# Tuning a nanobody against a Hymenobacter core-binding domain

The nanobody covered a largely helical surface of a core-binding (CB) domain-containing protein from Hymenobacter, where stretches from near both ends of the chain lay together with their adjoining loops.

Target sequence: MLHTAAFTTWMLNQGYPPKTPRAYLRDIERAVARTGVALEPISVANTNQLLHRIDNESLARTRKQISNDKSAVNCYHEFRTGLALPGYKRRGAQLAAAV

Starting nanobody: QVQLQESGGGLVAAGGSLRLSCAASGNISSIDRMGWYRQAPGKERELVASIFKSGIILYADSVKGRFTISRDNAKNTVYLAMASLKPEDTAVYYCAAFELRPSSGSRPRYLRIDYWGQGTQVTVSS

This is the structural model for those sequences.
Amino acid sequence: MLHTAAFTTWMLNQGYPPKTPRAYLRDIERAVARTGVALEPISVANTNQLLHRIDNESLARTRKQISNDKSAVNCYHEFRTGLALPGYKRRGAQLAAAV
Amino acid sequence: QVQLQESGGGLVAAGGSLRLSCAASGNISSIDRMGWYRQAPGKERELVASIFKSGIILYADSVKGRFTISRDNAKNTVYLAMASLKPEDTAVYYCAAFELRPSSGSRPRYLRIDYWGQGTQVTVSS
């Protein structure tokens, strides 16, 4: 079961637009339903398995759809653990260039 | 910058209890969450418990019901009360704090900066 209320609050505190948490939660729920890979209980292994399955959809889904799903999943992992998944960089500005 | 000082680790028999403390100092006004993490030999560092500025608390499933995170805002200190300890709880326990700073380049982003204590060993004997 996703921690929907806490995730929403956390995302708003991170500066995401007001509608983004619901969109991310919808993307995650649809990805879990579509792939059969659960994200909870949270772990690096579960998150990587889900991301791998999303990547394997490249023939059936657009690059943008895949990118959106991966961003939502990585964001949720970071909320749950406090840590970015190894190797993940958030979309947008490069952190070094942005500072 | 933020400094974190852990205390309270040690050797304890299975079934026993320990209480870890993490005192935060420095410029803590931008800290969004604090938490306890642990790392056993050969394993990745994993979350044990977090407490957010909002008061929301999250636990790892493996410690839920046995460990309690709490915060004393007057002392800027976060605690982890550990009960019913098991040999598999043996690890170095780290306090972490996460700062949120505005990012000039990203929509809708803040830069997140993590701070870590030096770690305190918890050893649970069978």
């Amino acid at each position: 079961m996703l921690h929907t209320a806490a995730f929403t609050t956390w995302m708003l505190n991170q500066g995401y637009p007001p509608k983004t948490p619901r969109a991310y939660l919808r993307d995650i729920e649809r990805a879990v339903a579509r792939t059969g890979v659960a994200l909870e209980p949270i772990s690096v292994a579960n998150t990587n398995q889900l991301l791998h399955r999303i990547d394997n959809e490249s023939l059936a889904r657009t690059r943008k759809q895949i990118s959106n799903d991966k961003s939502a999943v990585n964001c949720y992992h970071e909320f749950r653990t406090g840590l970015a998944l190894p190797g993940y960089k958030r979309r947008g500005a490069q952190l070094a260039a942005a500072v | 910058q933020v400094q974190l000082q852990e205390s309270g680790g040690g050797l304890v028999a299975a079934g026993g209890s320990l209480r870890l403390s993490c005192a935060a100092s420095g410029n803590i006004s931008s800290i969004d969450r604090m938490g306890w993490y642990r790392q056993a030999p050969g394993k990745e560092r994993e979350l044990v418990a977090s407490i957010f500025k909002s008061g929301i608390i999250l636990y790892a499933d493996s410690v839920k019901g046995r460990f309690t995170i709490s915060r004393d805002n007057a002392k800027n200190t976060v605690y982890l009360a550990m009960a019913s300890l098991k040999p598999e709880d043996t690890a170095v326990y780290y306090c972490a704090a996460f700062e949120l700073r505005p990012s000039s380049g990203s929509r809708p982003r803040y830069l997140r900066i993590d701070y870590w204590g030096q770690g305190t060993q918890v050893t649970v004997s069978s």

All structures were predicted, and every effect on binding was judged from a model's assessment of the interface, without any measurement. Residues are numbered sequentially along each chain, with no antibody numbering scheme, and belong to the nanobody unless labelled as the target's. Each round altered the baseline, the best design up to that point.

## Leucines in CDR2 and CDR3

Round 1 tried L58->D in CDR2, where the leucine lay against target H3 and F79. Predicted affinity fell sharply, and the model found no reliable binding arrangement. Burying a carboxylate against a phenyl ring would probably cost hydration and return little.

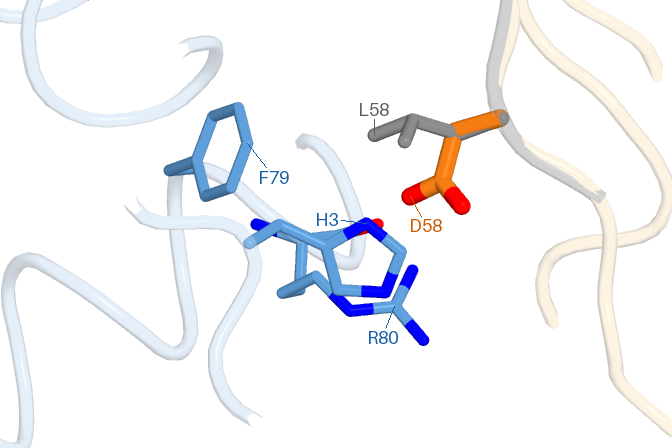
L58->D overlaid on the baseline pose, with the old side chain gray, the new one orange and target H3, F79 and R80 blue. Each close-up shows one of several predicted models, with close polar atoms joined by dashes; only those that persist from model to model count as bonds in the text.

Round 2 made L58->H at the same contact with target H3 and F79. This variant was predicted to bind far worse, with its placement uncertain. Histidine is flatter and more polar than leucine, so the site seemed sensitive to more than charge.

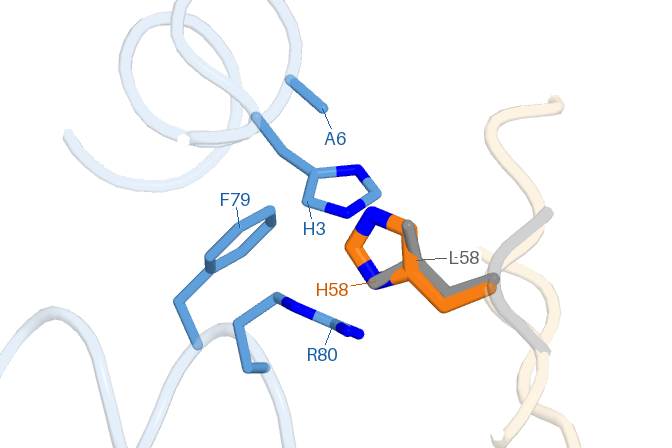
L58->H overlaid on the baseline pose near target H3, A6, F79 and R80.

In round 3, L100->S replaced a CDR3 leucine resting on target Q14. The calculation strongly disfavored it and gave no dependable pose. Glutamine has methylene groups behind its polar tip, and serine was probably too small and polar to cover them.

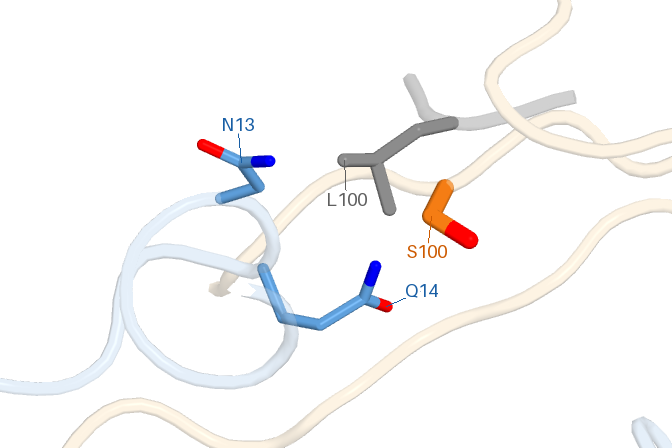
L100->S overlaid on the baseline pose beside target N13 and Q14.

## CDR3 along the target's Q14 to Y16 stretch

Round 4 introduced Y110->R, where the tyrosine packed against target Q14 and G15. Predicted affinity rose, and this became the baseline. R110 still lay against target Q14, and their backbones now shared a hydrogen bond. R112 also bonded to the backbone of target G82, although D32, R33 and P108 each gave up a contact. Since the new bond at 110 used main-chain atoms, the flexible arginine may have helped by letting the loop settle closer.

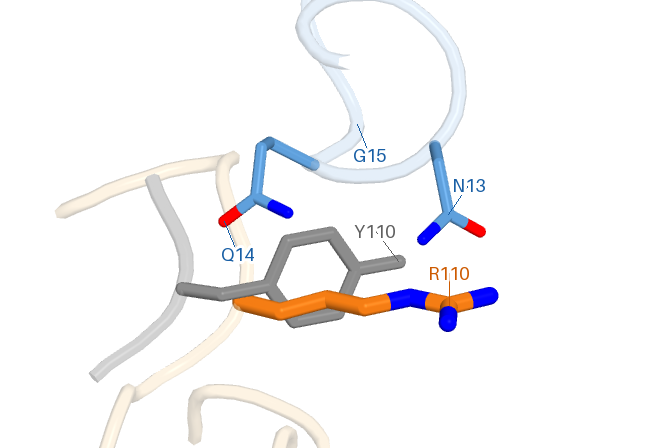
Y110->R beside target N13, Q14 and G15.

Round 5 tested R109->L. This arginine packed against and hydrogen-bonded to target Y16, but also sat near the positive target R90. The modelled interaction grew stronger, and the leucine was kept. It nestled among target G15, Y16, G92 and A93. Nonpolar packing and relief of charge repulsion apparently outweighed the lost hydrogen bond.

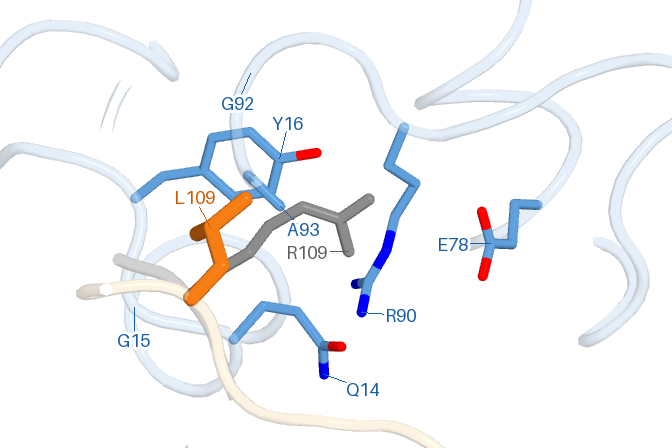
R109->L among target G15, Y16, R90, G92 and A93.

## Contacts across the CDR loops

Round 6 combined R33->H, L58->Y, L109->K and R112->S. R33 in CDR1 bonded to the backbone of target F79 and R80, L58 touched target H3, F79 and R80, L109 covered the patch at target Y16, and R112 formed a salt bridge with target E78. Predicted affinity was far lower, and no convincing complex emerged. Losing the salt bridge or returning a positive charge near target R90 could have contributed, but no single cause was isolated.

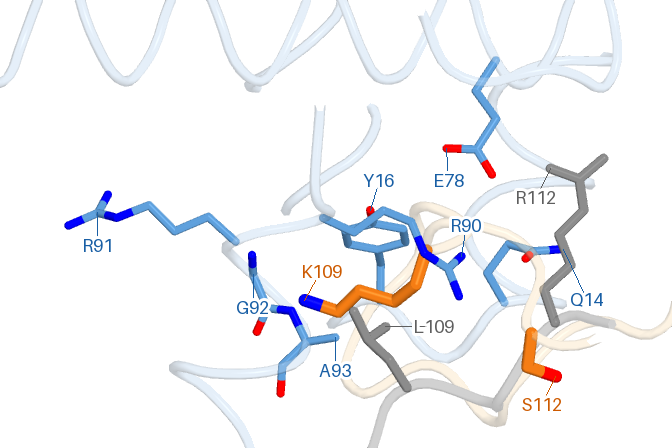
L109->K and R112->S overlaid on the baseline pose near target Y16, E78 and R90.

Round 7 brought I56->M, L58->I, R107->P and R110->M. I56 touched target A6, L58 target H3, F79 and R80, and R110 target Q14 and R90, while R107 grazed target A93. The modelled interaction became much weaker. M56 kept its contact, but I58 retained only target F79, P107 had no steady partner and M110 merely brushed target A93. Losing the backbone bonds at 110 was one plausible cause.

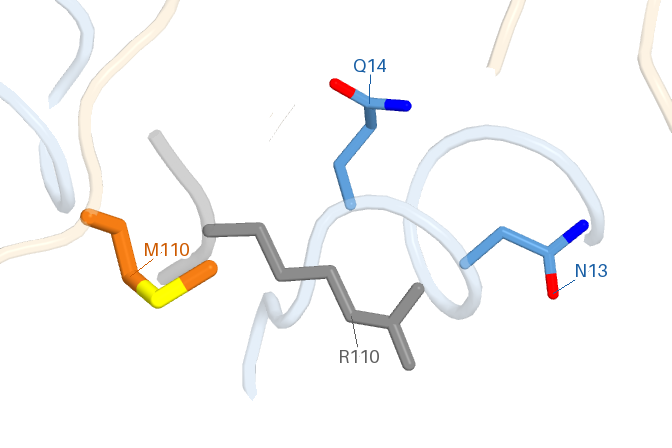
R110->M near target N13 and Q14.

Round 8 changed only I113->T, at a CDR3 position with no lasting target contact. The variant was predicted to bind worse. Threonine made no steady contact either, yet the pose shifted, separating D61 from target P41 and L100 from target N13. The effect was presumably indirect, perhaps through loop shape.

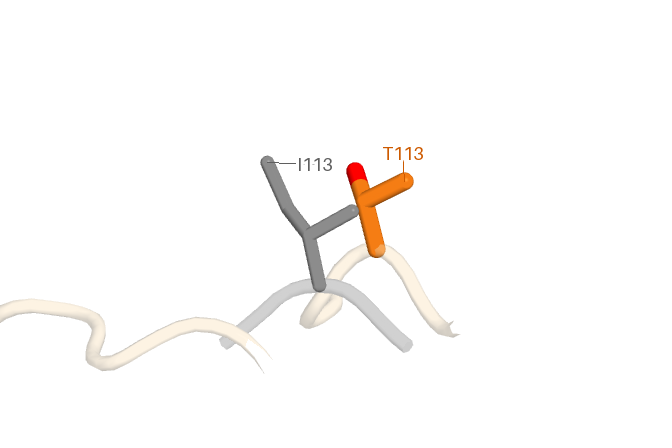
I113->T, with no target residue close enough to be drawn.

Round 9 repeated L58->D on the current baseline, where the leucine met target H3, F79 and R80. Predicted affinity again dropped steeply, leaving no trustworthy pose. Even a possible attraction to target R80 seemed unable to pay for the lost nonpolar packing.

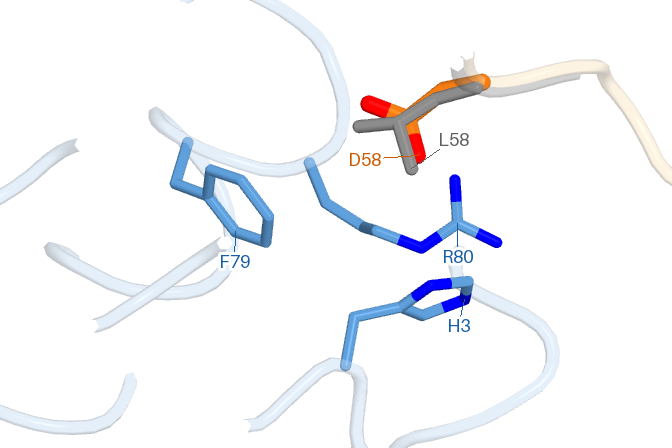
L58->D overlaid on the baseline pose beside target H3, F79 and R80.

Round 10 joined R33->K, L100->T, R107->F and R110->L. R33 bonded to target F79 and R80, L100 lay on target N13 and Q14, R107 skimmed target A93, and R110 held target Q14 and R90. The set was heavily disfavored, and the model could not place the nanobody with confidence. Several polar and packing contacts were disturbed together, so the cause remained open.

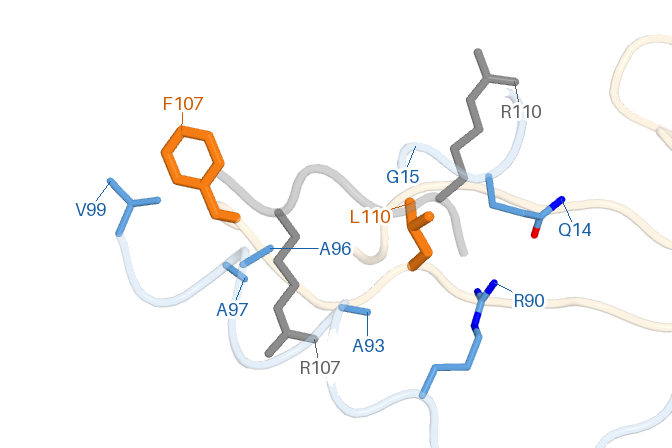
R110->L and R107->F overlaid on the baseline pose near target Q14, G15, R90 and A93.

Round 11 took R107->F alone, replacing that glancing contact with target A93. Predicted affinity was essentially unchanged, and the baseline stayed. F107 found no steady partner, while L109 exchanged target G92 for target R90. Position 107 looked peripheral, which suggested that the previous loss came from the other replacements.

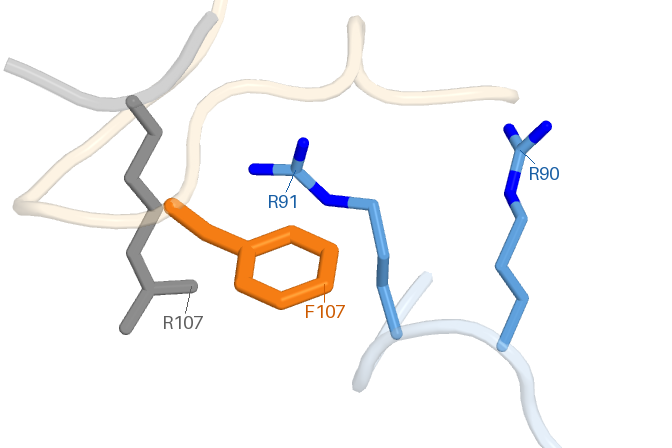
R107->F near target R90 and R91, with the baseline nanobody laid onto the new pose.

Round 12 paired S30->N and P108->K with the reversions L109->R and R110->Y. S30 had no steady contact, P108 brushed target Q14 and G15, and L109 and R110 gripped the stretch from target Q14 to Y16. The calculation strongly disfavored the combination. N30 stayed free and K108 grazed target G15. In a shifted pose, R109 and Y110 leaned on target L95, without the Y16 packing or backbone bonds. Undoing both earlier gains was the likeliest explanation.

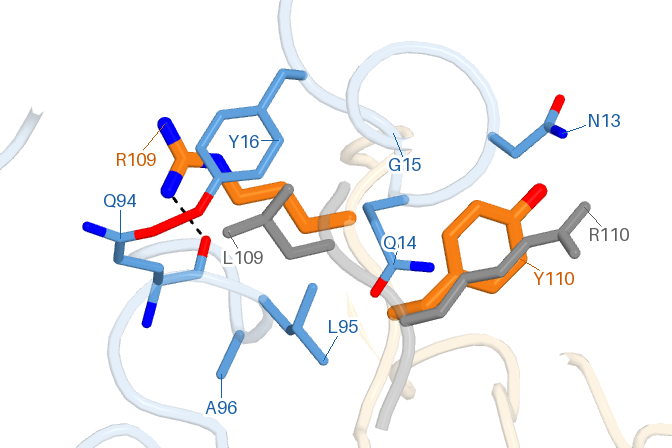
R110->Y and L109->R near target Q14, G15, Y16 and L95.

Round 13 made D32->T in CDR1, where the aspartate hydrogen-bonded to target N13. Predicted affinity was much lower, with no well-defined complex. Threonine can also form hydrogen bonds, but probably lacked the carboxylate's reach and geometry for this amide.

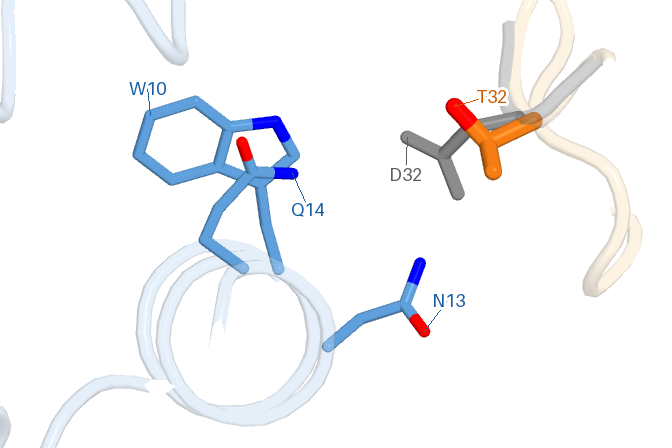
D32->T overlaid on the baseline pose near target W10, N13 and Q14.

Round 14 tested L100->I, L109->R, R110->Y and L111->E. L100 touched target N13 and Q14, L109 and R110 held the stretch from target Q14 to Y16, and L111 had no steady partner. The modelled interaction weakened. I100 kept target Q14 and E111 remained free, but the pose moved, leaving R109 grazing target Q94 and Y110 against target L95. As in round 12, the loop seemed to have slid off its site.

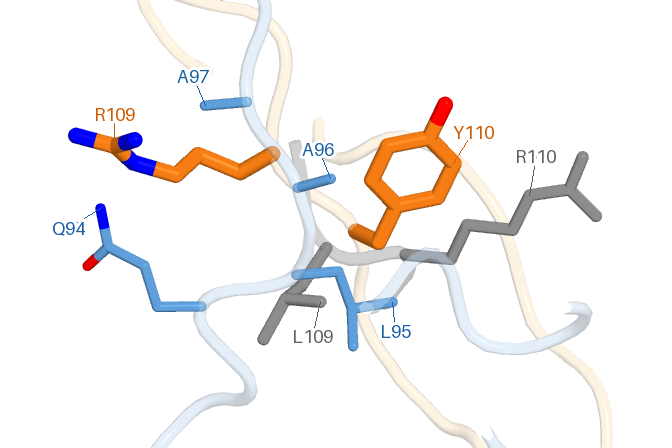
L109->R and R110->Y near target Q94, L95 and A96, with the baseline nanobody laid onto the new pose.

## The rim and the center of the interface

Round 15 combined S54->N, R107->Y, P108->K and I113->T. S54 and I113 had no steady contacts, while R107 brushed target A93 and P108 target Q14 and G15. Predicted affinity was higher, and all four were carried forward. N54 grazed target T9 and K108 target G15, G92 and L95, while Y107 and T113 made no lasting contact. Elsewhere, the Y59 backbone bonded to target R80 and L109 added packing on target R90. These light contacts did not identify which replacement helped. I113->T had been disfavored alone, so it was either offset or behaved differently here.

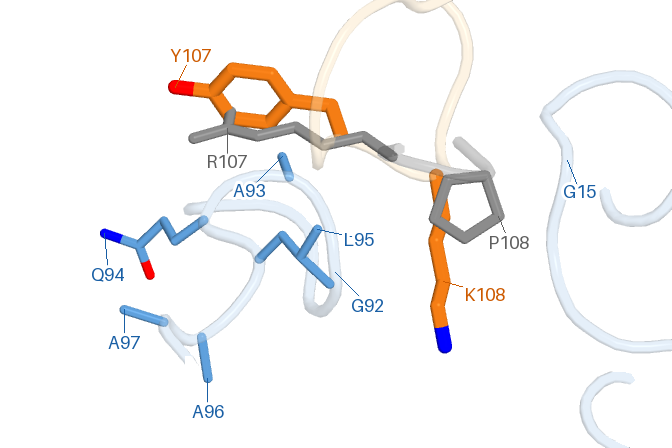
P108->K and R107->Y near target G15, G92, A93 and L95.

Round 16 tried R33->L, I56->V, Y59->G and R112->K. R33 bonded to target F79 and R80, I56 touched target A6, the Y59 backbone bonded to target R80, and R112 engaged target E78 and G82. The variant was predicted to bind far worse and had no credible pose. Leucine's side chain cannot hydrogen-bond, and lysine keeps arginine's charge without its broad bonding group, though neither effect was isolated.

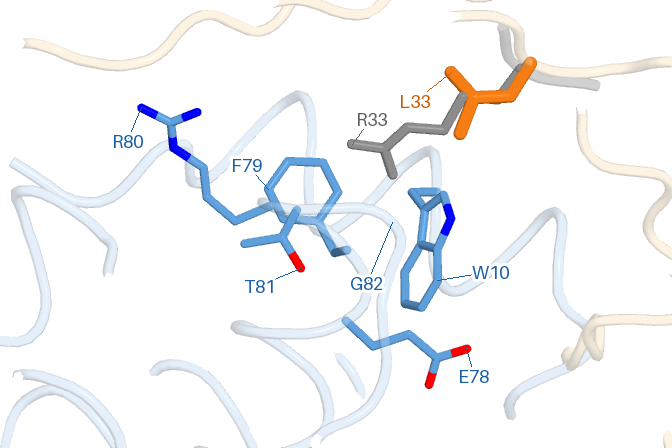
R33->L overlaid on the baseline pose near target E78, F79, R80 and T81.

Round 17 made R33->K, L100->M, S106->A and L109->F. R33 held the backbone of target F79 and R80, L100 lay on target Q14, S106 was free, and L109 filled the patch between target Y16 and R90. Predicted affinity plunged, and the docking became unreliable. The replacements looked conservative, but lysine might have missed the backbone bonds, or phenylalanine crowded the patch.

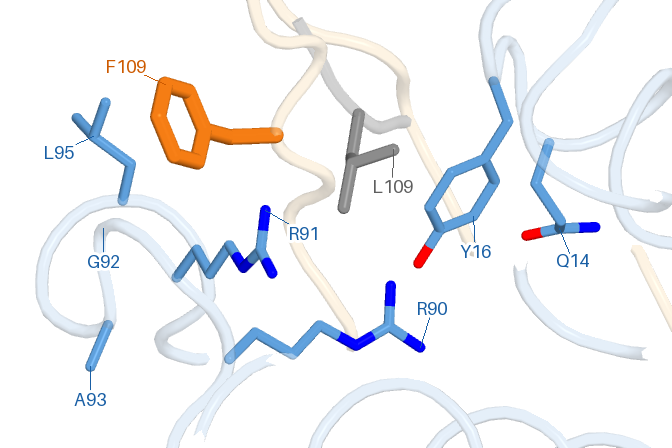
L109->F among target Y16, R90, G92 and A93.

Round 18 introduced D32->E, F52->L, L100->W and S106->K. D32 bonded to target N13, F52 packed against target W10, L100 rested on target Q14, and S106 had no steady partner. The calculation disfavored this set. W100 hydrogen-bonded to target Q14, but E32 lost its bond, L52 only grazed target W10 and K106 stayed free. The new bond apparently could not offset a looser fit elsewhere.

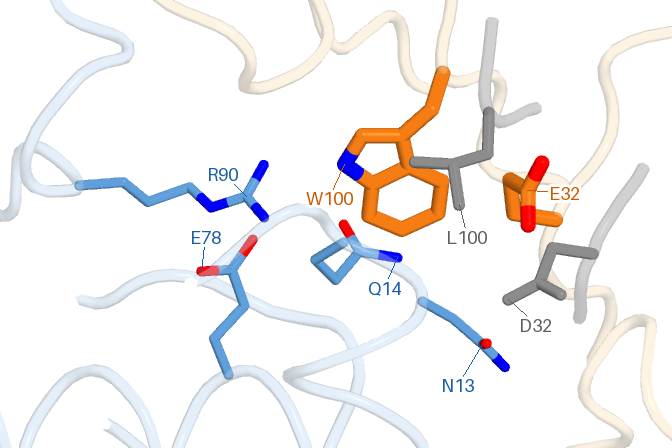
L100->W and D32->E near target N13, Q14, E78 and R90.

Round 19 combined F52->I, L58->F, Y107->F and R110->Y. F52 touched target W10, L58 target H3 and F79, and Y107 nothing steadily, while R110 bonded to target N13, Q14 and R90. The modelled interaction was far weaker, with no settled pose. Phenylalanine at 107 had been tolerated earlier, making the other three the likelier causes.

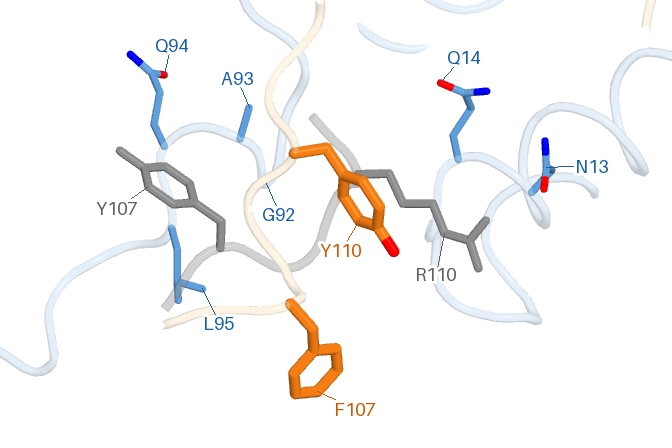
R110->Y and Y107->F overlaid on the baseline pose near target N13, Q14, A93 and L95.

## What the target's surface asks of a binder

The best design came from round 15 and carried S54->N, R107->Y, P108->K, R109->L, Y110->R and I113->T. Its interface was confidently modelled, and its predicted affinity was far higher than the starting nanobody's.

Final nanobody: QVQLQESGGGLVAAGGSLRLSCAASGNISSIDRMGWYRQAPGKERELVASIFKNGIILYADSVKGRFTISRDNAKNTVYLAMASLKPEDTAVYYCAAFELRPSSGSYKLRLRTDYWGQGTQVTVSS

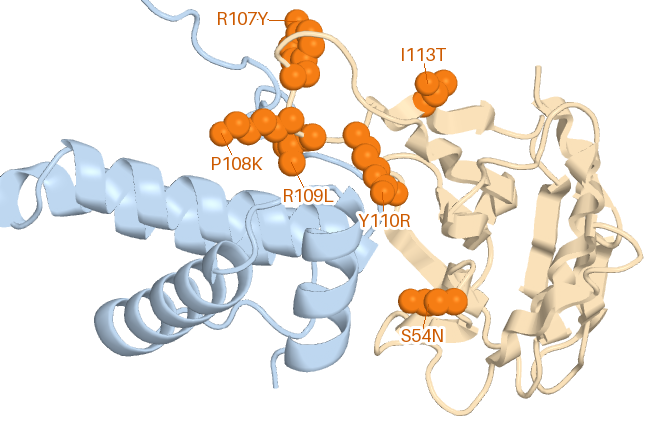
The final complex, with the target pale blue, the nanobody pale orange and side chains that differ from the start as orange spheres.

The predictions favored leucine at 58 against target H3 and F79, at 100 against target Q14, and at 109 between target Y16 and R90. They also favored aspartate at 32 for target N13, and arginine at 110, which bonded along target N13 and Q14. Single replacements supported each of these choices.

Other anchors were changed only in groups, all disfavored: R33 on the backbone of target F79 and R80, R112 at target E78, F52 against target W10, and I56 against target A6. Y37, L47, F98 and W116 covered the stretch from target T81 to L83 and went untested.

The calculations argued against small or polar substitutes for the leucines at 58 and 100, positive charge at 109 beside target R90, threonine at 32 and tyrosine at 110. They left the most room at the rim, notably at 107, although even a residue with no target contact could shift the modelled pose.